A nanobody against a Cytophagales lipoprotein

The target, a lipoprotein from Cytophagales or possibly one domain of it: MKFRLSYVFMVCILAAIVSCKKPNKTTDKPVVIKSLWQVDAKKSYASEEKVVIKFKNISPQALTIYDPLMVEVEQKLANEGSKTQWKKVRWLYCPCGASCPPPPRTMDIDQDQTKTFVWNKIEKWCDAQGKTAQQKATQGTYRLKLTYKNPKTSEREIHYQEFNIE

The starting nanobody, numbered sequentially rather than by an antibody scheme: QVQLQESGGGLVQPGGSLRLSCAASGSVSNILNMGWYRQPPGKQREWVATIYSSGGTYYADSVKGRFAISRDNAKNTVYLQMNDLKPEDTAVYYCNALGFLDLSWGQGTQVTVSS

Every structure here, and every gain or loss in binding, is a computational estimate rather than a measurement.

Trial 1 makes F100I and L101Y in the binder's CDR3, and the predicted verdict is strongly detrimental. In the starting design, F100 lies against target P68, V71, T116 and F117, and L101 against target V73, W91, F117 and W119. The variant cannot be placed reliably, so we have no new contacts to inspect. This largely hydrophobic surface may tolerate little reshaping of the pair. The starting sequence remains the working design.

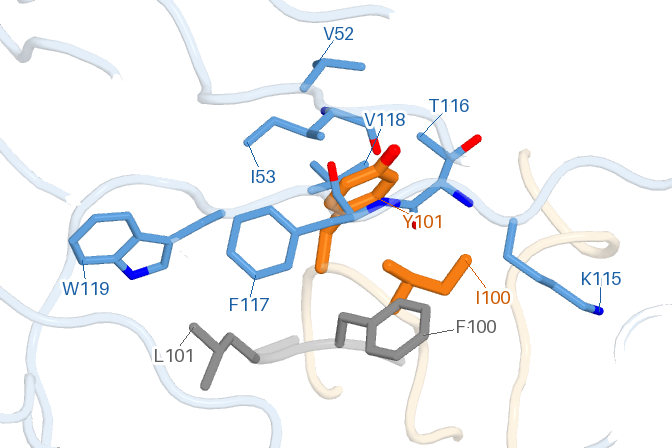
F100I and L101Y overlaid on the earlier pose near target F117 and W119, with old side chains gray, new ones orange and target residues blue. Throughout, dashed lines are the polar contacts of just the one model drawn; some don't hold up in repeat predictions, and the text doesn't count them.

In trial 2 the binder is altered by S29Y in CDR1 and S53R in CDR2. Its predicted grip loosens. The serines only graze target K115 and M107, respectively. Y29 now reaches target T116 and V118, while R53 finds no lasting partner. Meanwhile binder L32 loses target M107, F100 loses T116 and L101 loses F117, which may outweigh the contacts gained. Neither mutation is kept.

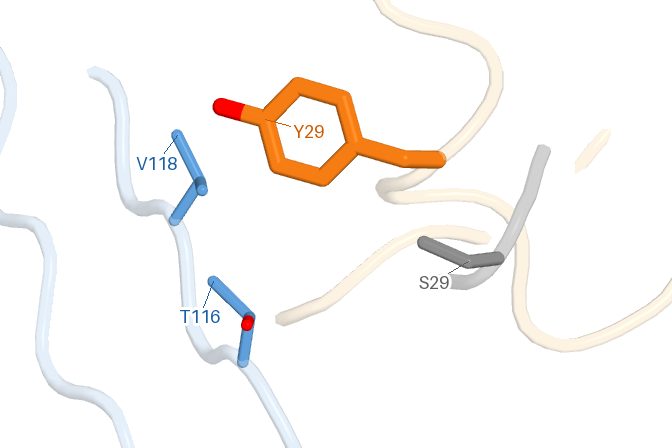
S29Y beside target T116 and V118.

With F100P and L101P present in trial 3, the binder's hold is expected to loosen greatly. Again no trustworthy pose emerges. Consecutive prolines remove the large side chains that covered target V71, W91 and F117 and also constrain the CDR3 backbone, and either effect could be responsible. The working design stands.

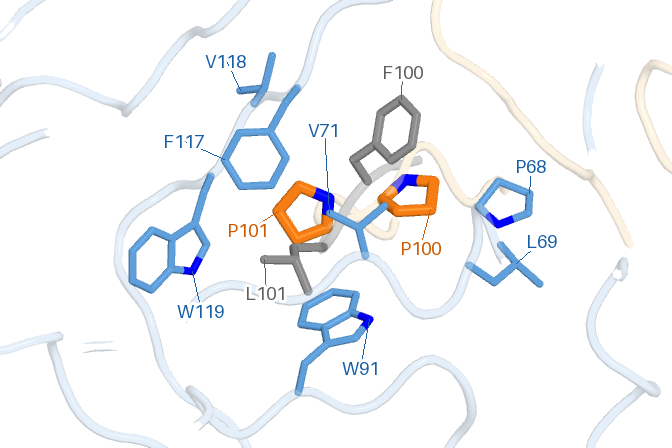
F100P and L101P overlaid on the earlier pose, with target V71, W91, F117 and W119.

Trial 4 combines L98W, L101V and D102F in CDR3, which probably impairs binding, according to the prediction. L98 touches target L69 and Y93, whereas W98 keeps only Y93. V101 retains target W91 and F117 but loses V73 and W119, as one might expect of a shorter side chain. F102 gives up the aspartate's glancing contact with target V118 and finds nothing in return. All three are dropped.

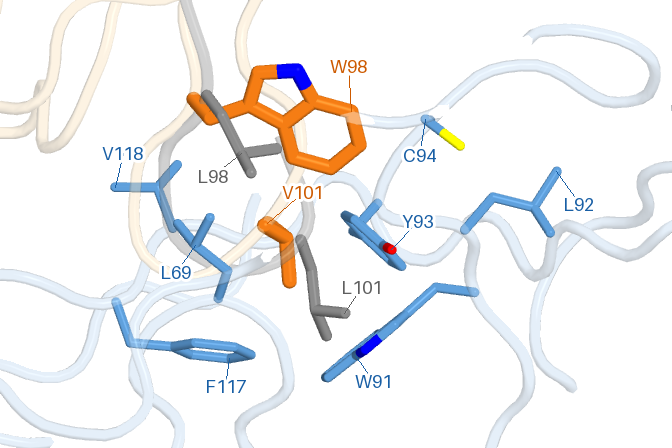
L98W and L101V near target L69, W91, Y93 and F117.

For trial 5, S29G with F100R, the computed verdict is severely detrimental. The complex is too uncertain to read contacts from. Binder S29 had little contact to lose, so I suspect the arginine, which brings a charge to the ring's nonpolar site by target P68, V71 and F117. A more flexible CDR1 could also contribute. Both mutations are discarded.

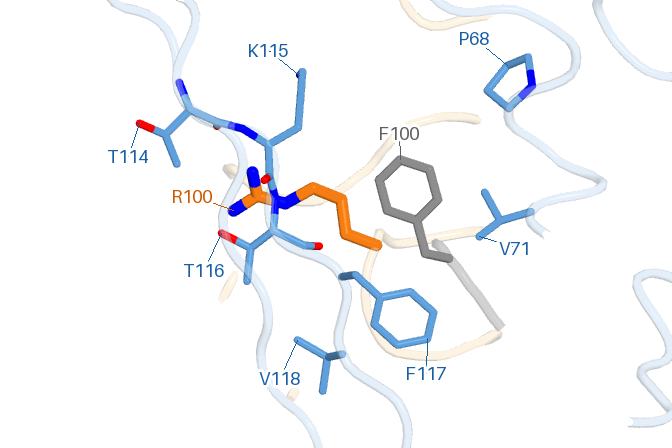
F100R overlaid on the earlier pose, near target P68, V71 and F117.

Trial 6 changes the binder by S53Y and F100T. Its modelled grip slackens. T100 still meets target V71 and F117 and makes a hydrogen bond to the backbone of T116, but it no longer reaches P68. Y53 has no stable contact, and binder L32 and Y58 let go of target M107 and P102, respectively. The new hydrogen bond apparently cannot make up for the lost packing, and the working design stays.

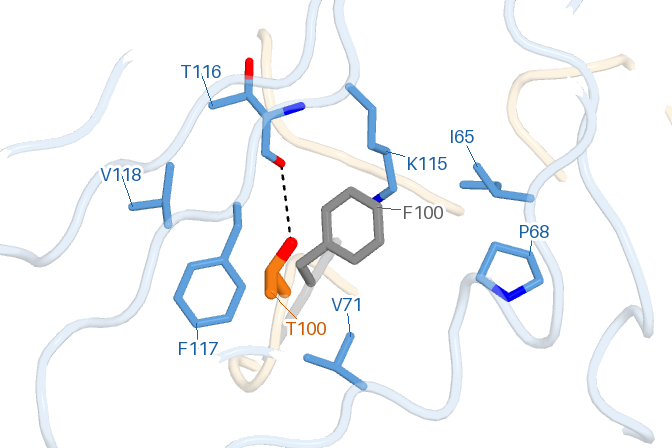
F100T among target P68, V71, T116 and F117.

Given N33Q in CDR1 and D102Q in CDR3, the binder's hold in trial 7 is predicted to tighten. Q102 settles against target V118, which the aspartate only brushed. A longer, uncharged side chain plausibly makes a better neighbor for valine. Q33 keeps the asparagine's light contact with target L69 and also skims P101 and P104. Although binder L101 loses target F117, the pair comes out ahead and enters the working design.

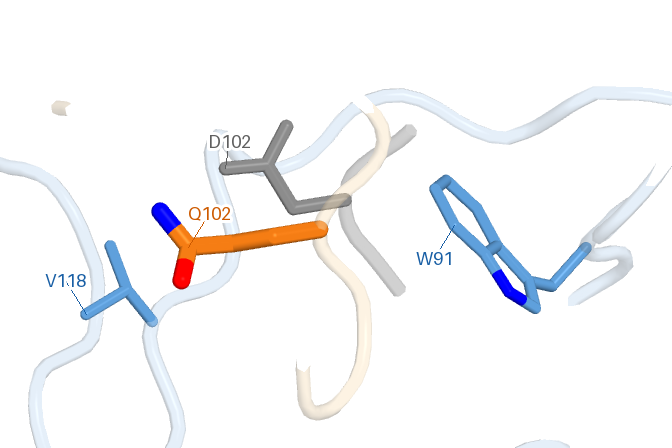
D102Q with target W91 and V118.

Q33P and L103F, in trial 8, probably impair binding badly, going by the model. P33 rests on target L69, and F103 in CDR3 lies against target L92 and C94, where leucine only grazed W91 and L92. Locally that looks like closer packing, but the whole pose moves. Proline may distort the binder's backbone at the end of CDR1, though we cannot separate the two mutations. Neither is retained.

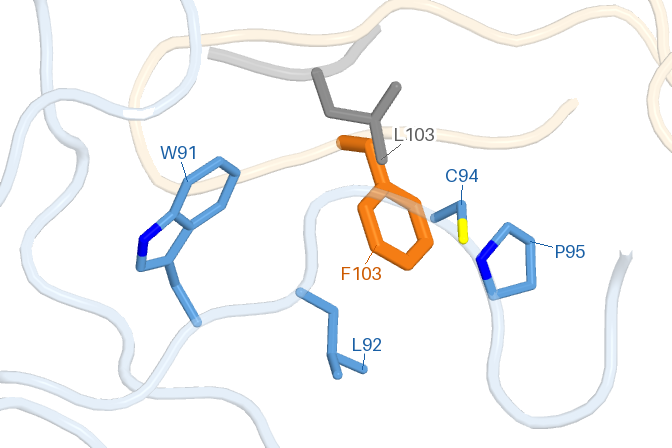
L103F beside target W91, L92, C94 and P95.

Trial 9 brings together Y52V, L98T and F100Y, and the predicted verdict is detrimental. In CDR2, Y52 hydrogen-bonds to the backbone of target P102 and lies against P104, and valine does neither. T98 leaves target L69 and Y93 for a faint touch on W91. Y100 keeps target V71 and F117 and picks up T116, but loses I65, P68 and K115, which F100 reaches in the working design. With losses at every mutated site, the blame cannot be assigned, and the set is dropped.

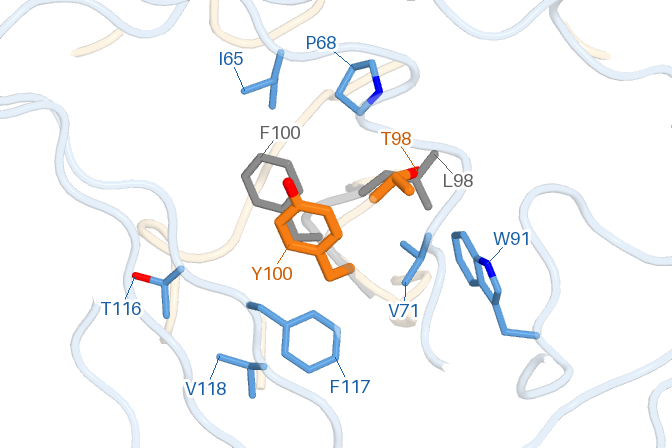
F100Y and L98T near target P68, V71, W91 and F117.

In trial 10 the binder receives S29D and L103Y. Its computed grip tightens. Y103 exchanges leucine's marginal contacts for packing against target Y93 and C94 and a hydrogen bond to the Y93 backbone. Binder Q33 also gains a hydrogen bond to target Y93. Position 29 has no persistent contact before or after, so the visible gains center on Y93, though an indirect effect of the aspartate remains possible. Both mutations join the working design.

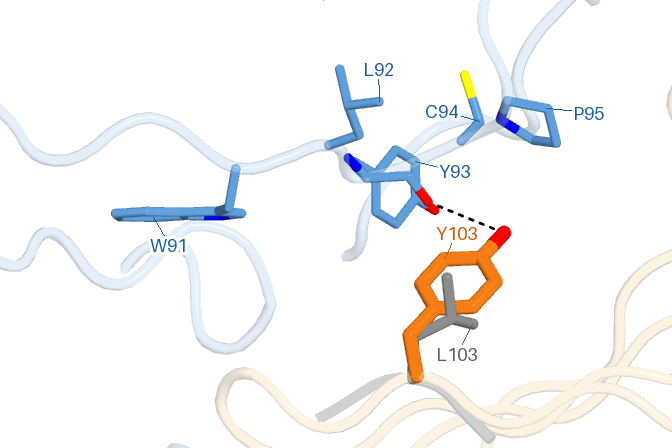
L103Y alongside target L92, Y93 and C94.

Once Y52W and L101V are in place in trial 11, the binder's hold is expected to weaken sharply. W52 lies on target P103 and P104 but lacks tyrosine's hydrogen bond to the P102 backbone, suggesting that an aromatic ring alone is not enough. V101 keeps target W91 and trades W119 for F117. The bond from binder Q33 to target Y93 also disappears. The working design is unchanged.

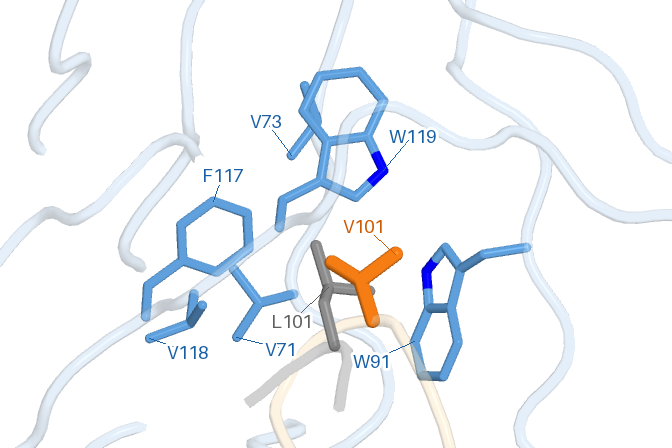
L101V near target W91, F117 and W119.

Trial 12 pairs L98I with F100W, which the calculation says probably impairs binding. W100 extends to target F55 and L146 and hydrogen-bonds to the P68 backbone, while leaving M107 and K115. I98 keeps target Y93 but swaps L69 for W91. Elsewhere, binder Y103 loses its hold on target Y93, and binder T50 loses target P101. The larger ring may be accommodated at its neighbors' expense. Neither mutation goes forward.

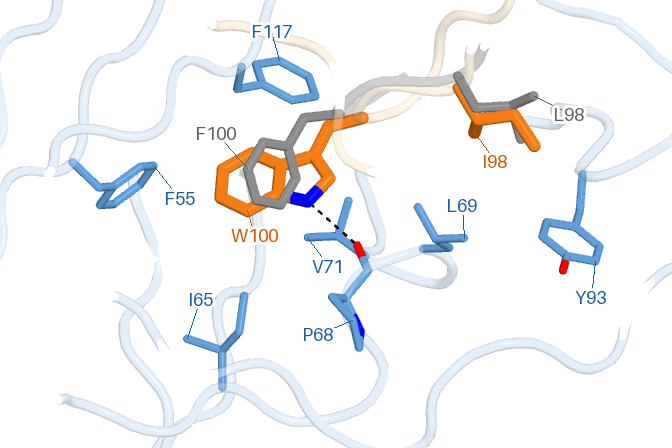
F100W and L98I with target F55, P68, L69 and Y93.

For the variant in trial 13, L32W in CDR1 with T50I in CDR2, the modelled verdict is unfavorable. I50 meets target P101 just as threonine does. W32 keeps target L69, leaves M107 and spreads onto P68, K115 and F117, all partners of binder F100. F100 in turn loses I65 and P68, so the two rings may be competing for space. Binder Q33 also loses its bond to target Y93. The pair is set aside.

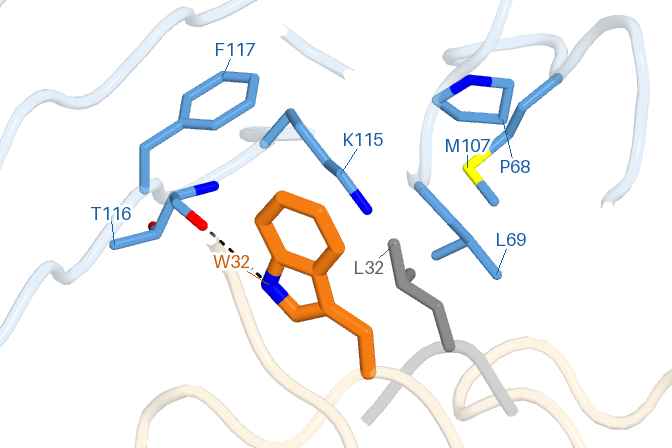
L32W among target P68, L69, K115 and F117.

Trial 14 alters the binder by N30L in CDR1 and L101M and Y103N in CDR3. Its predicted grip becomes firmer. L30 sits against target T116 and V118, which asparagine only skimmed. M101 keeps target W91 and W119 and recovers V73 and F117, plausibly because its long, flexible side chain can fit among the rings. Binder Q102 adds a hydrogen bond to the backbone of target V118. N103 surrenders tyrosine's hydrogen bond and packing, barely reaching target L92 and Y93, so it may simply be tolerated. All three pass into the working design.

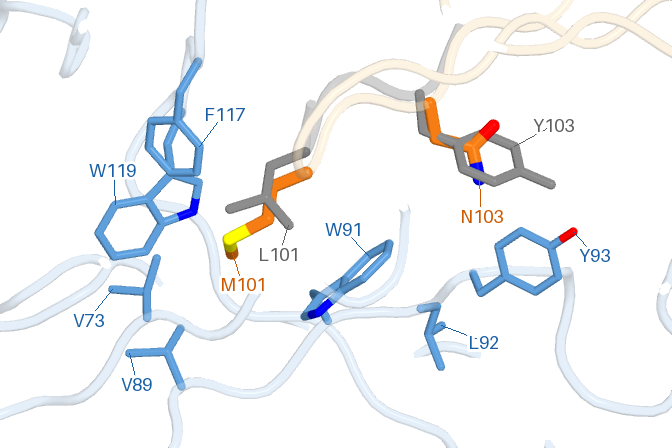
L101M and Y103N with target V73, W91, Y93, F117 and W119.

With Y52D and L98W in trial 15, the binder's hold is predicted to loosen a great deal. Here W98 preserves both of leucine's partners, target L69 and Y93, but D52 loses target P102 and P104 altogether. Binder Y37 and W47 also release target P95 and P102, respectively, and the Q33 hydrogen bond goes. This points toward position 52, where a short, charged side chain is a poor match for prolines. Both are rejected.

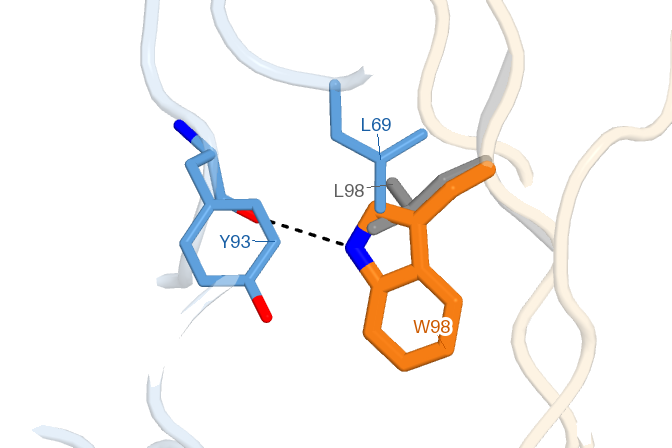
L98W against target L69 and Y93.

Y52Q and Y58G, both in CDR2, make up trial 16, and on the computed evidence they probably impair binding severely. Q52 only brushes target P104, with no bond to P102, and G58 has no ring to lay against P102. Binder W47 loses that proline too, and Q33 loses its bond to target Y93. New framework contacts with target G97, S99 and C100 apparently do not compensate for uncovering the prolines. The working design stands.

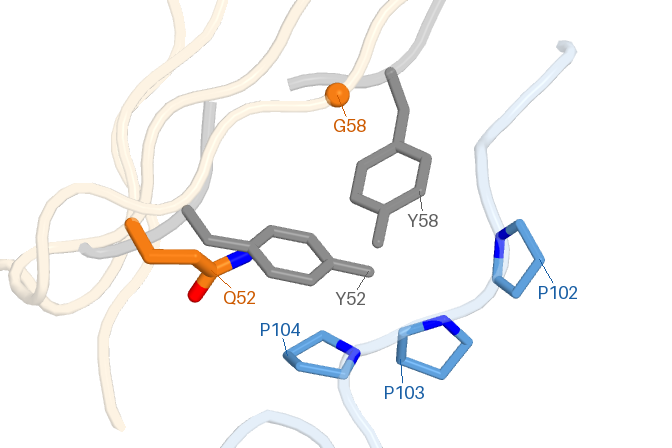
Y52Q and Y58G beside target P102, P103 and P104.

Trial 17 makes L30Y and L98M, and the predicted verdict is detrimental. Y30 meets the same target residues as leucine, T116 and V118, while M98 keeps target Y93 but loses L69. That loss may matter, but the contacts alone do not settle the cause. Neither mutation is kept.

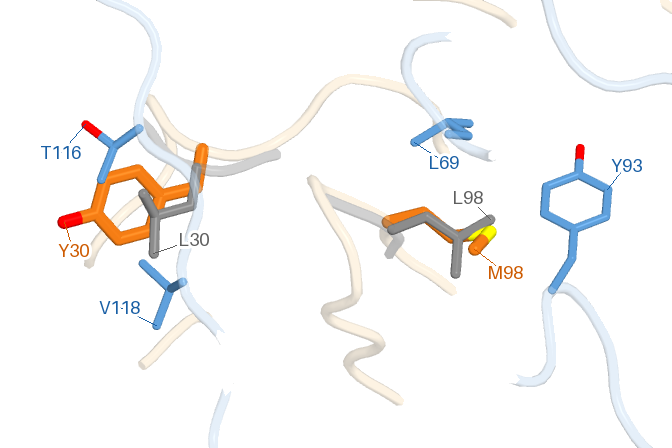
L30Y and L98M with target L69, Y93, T116 and V118.

The best design overall is the one from trial 14, predicted to bind far better than the start and with a confidently modelled interface. Relative to the start, it carries S29D, N30L, N33Q, L101M, D102Q and L103N.

Its sequence: QVQLQESGGGLVQPGGSLRLSCAASGSVDLILQMGWYRQPPGKQREWVATIYSSGGTYYADSVKGRFAISRDNAKNTVYLQMNDLKPEDTAVYYCNALGFMQNSWGQGTQVTVSS

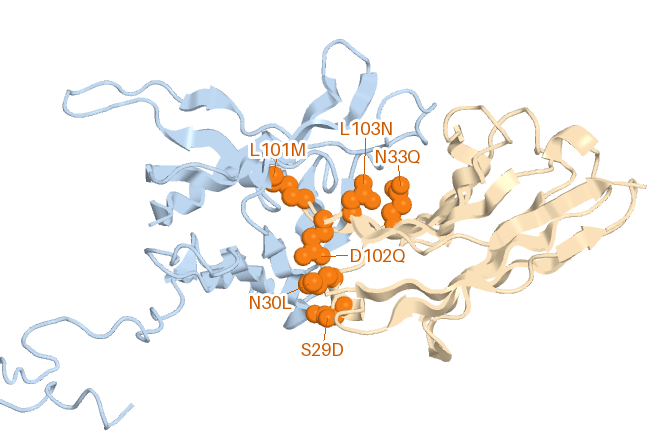
The whole final complex, with the target pale blue, the binder pale orange and side chains that differ from the start as orange spheres.

Since mutations always came in groups, what this target wants has to be inferred position by position. On its hydrophobic patch, the predictions favor phenylalanine at binder position 100, against target I65, P68, V71 and F117, and a flexible nonpolar side chain such as methionine at 101, against V73, W91, F117 and W119. Along the strand bearing target T116 and V118, they favor leucine at binder position 30 and a neutral glutamine at 102 that can hydrogen-bond to the backbone. Around target L69, they favor leucines at binder positions 32 and 98, with Q33 bonding to target Y93.

On the target's proline-rich loop, the predictions favor aromatic cover from binder Y37, W47, Y58, W105 and especially Y52, although the framework residues among these were never varied. Every replacement of Y52 loses the hydrogen bond to the P102 backbone and belongs to a poorer design. Binder positions 29 and 103 appear more forgiving.

The predictions argue against replacing binder F100, Y52 or L98, shortening position 101, putting proline in or beside the contact loops, and adding bulk at 32 or 53. A larger side chain often finds new partners here, but the favored designs make their gains while keeping both the hydrophobic patch and the prolines covered.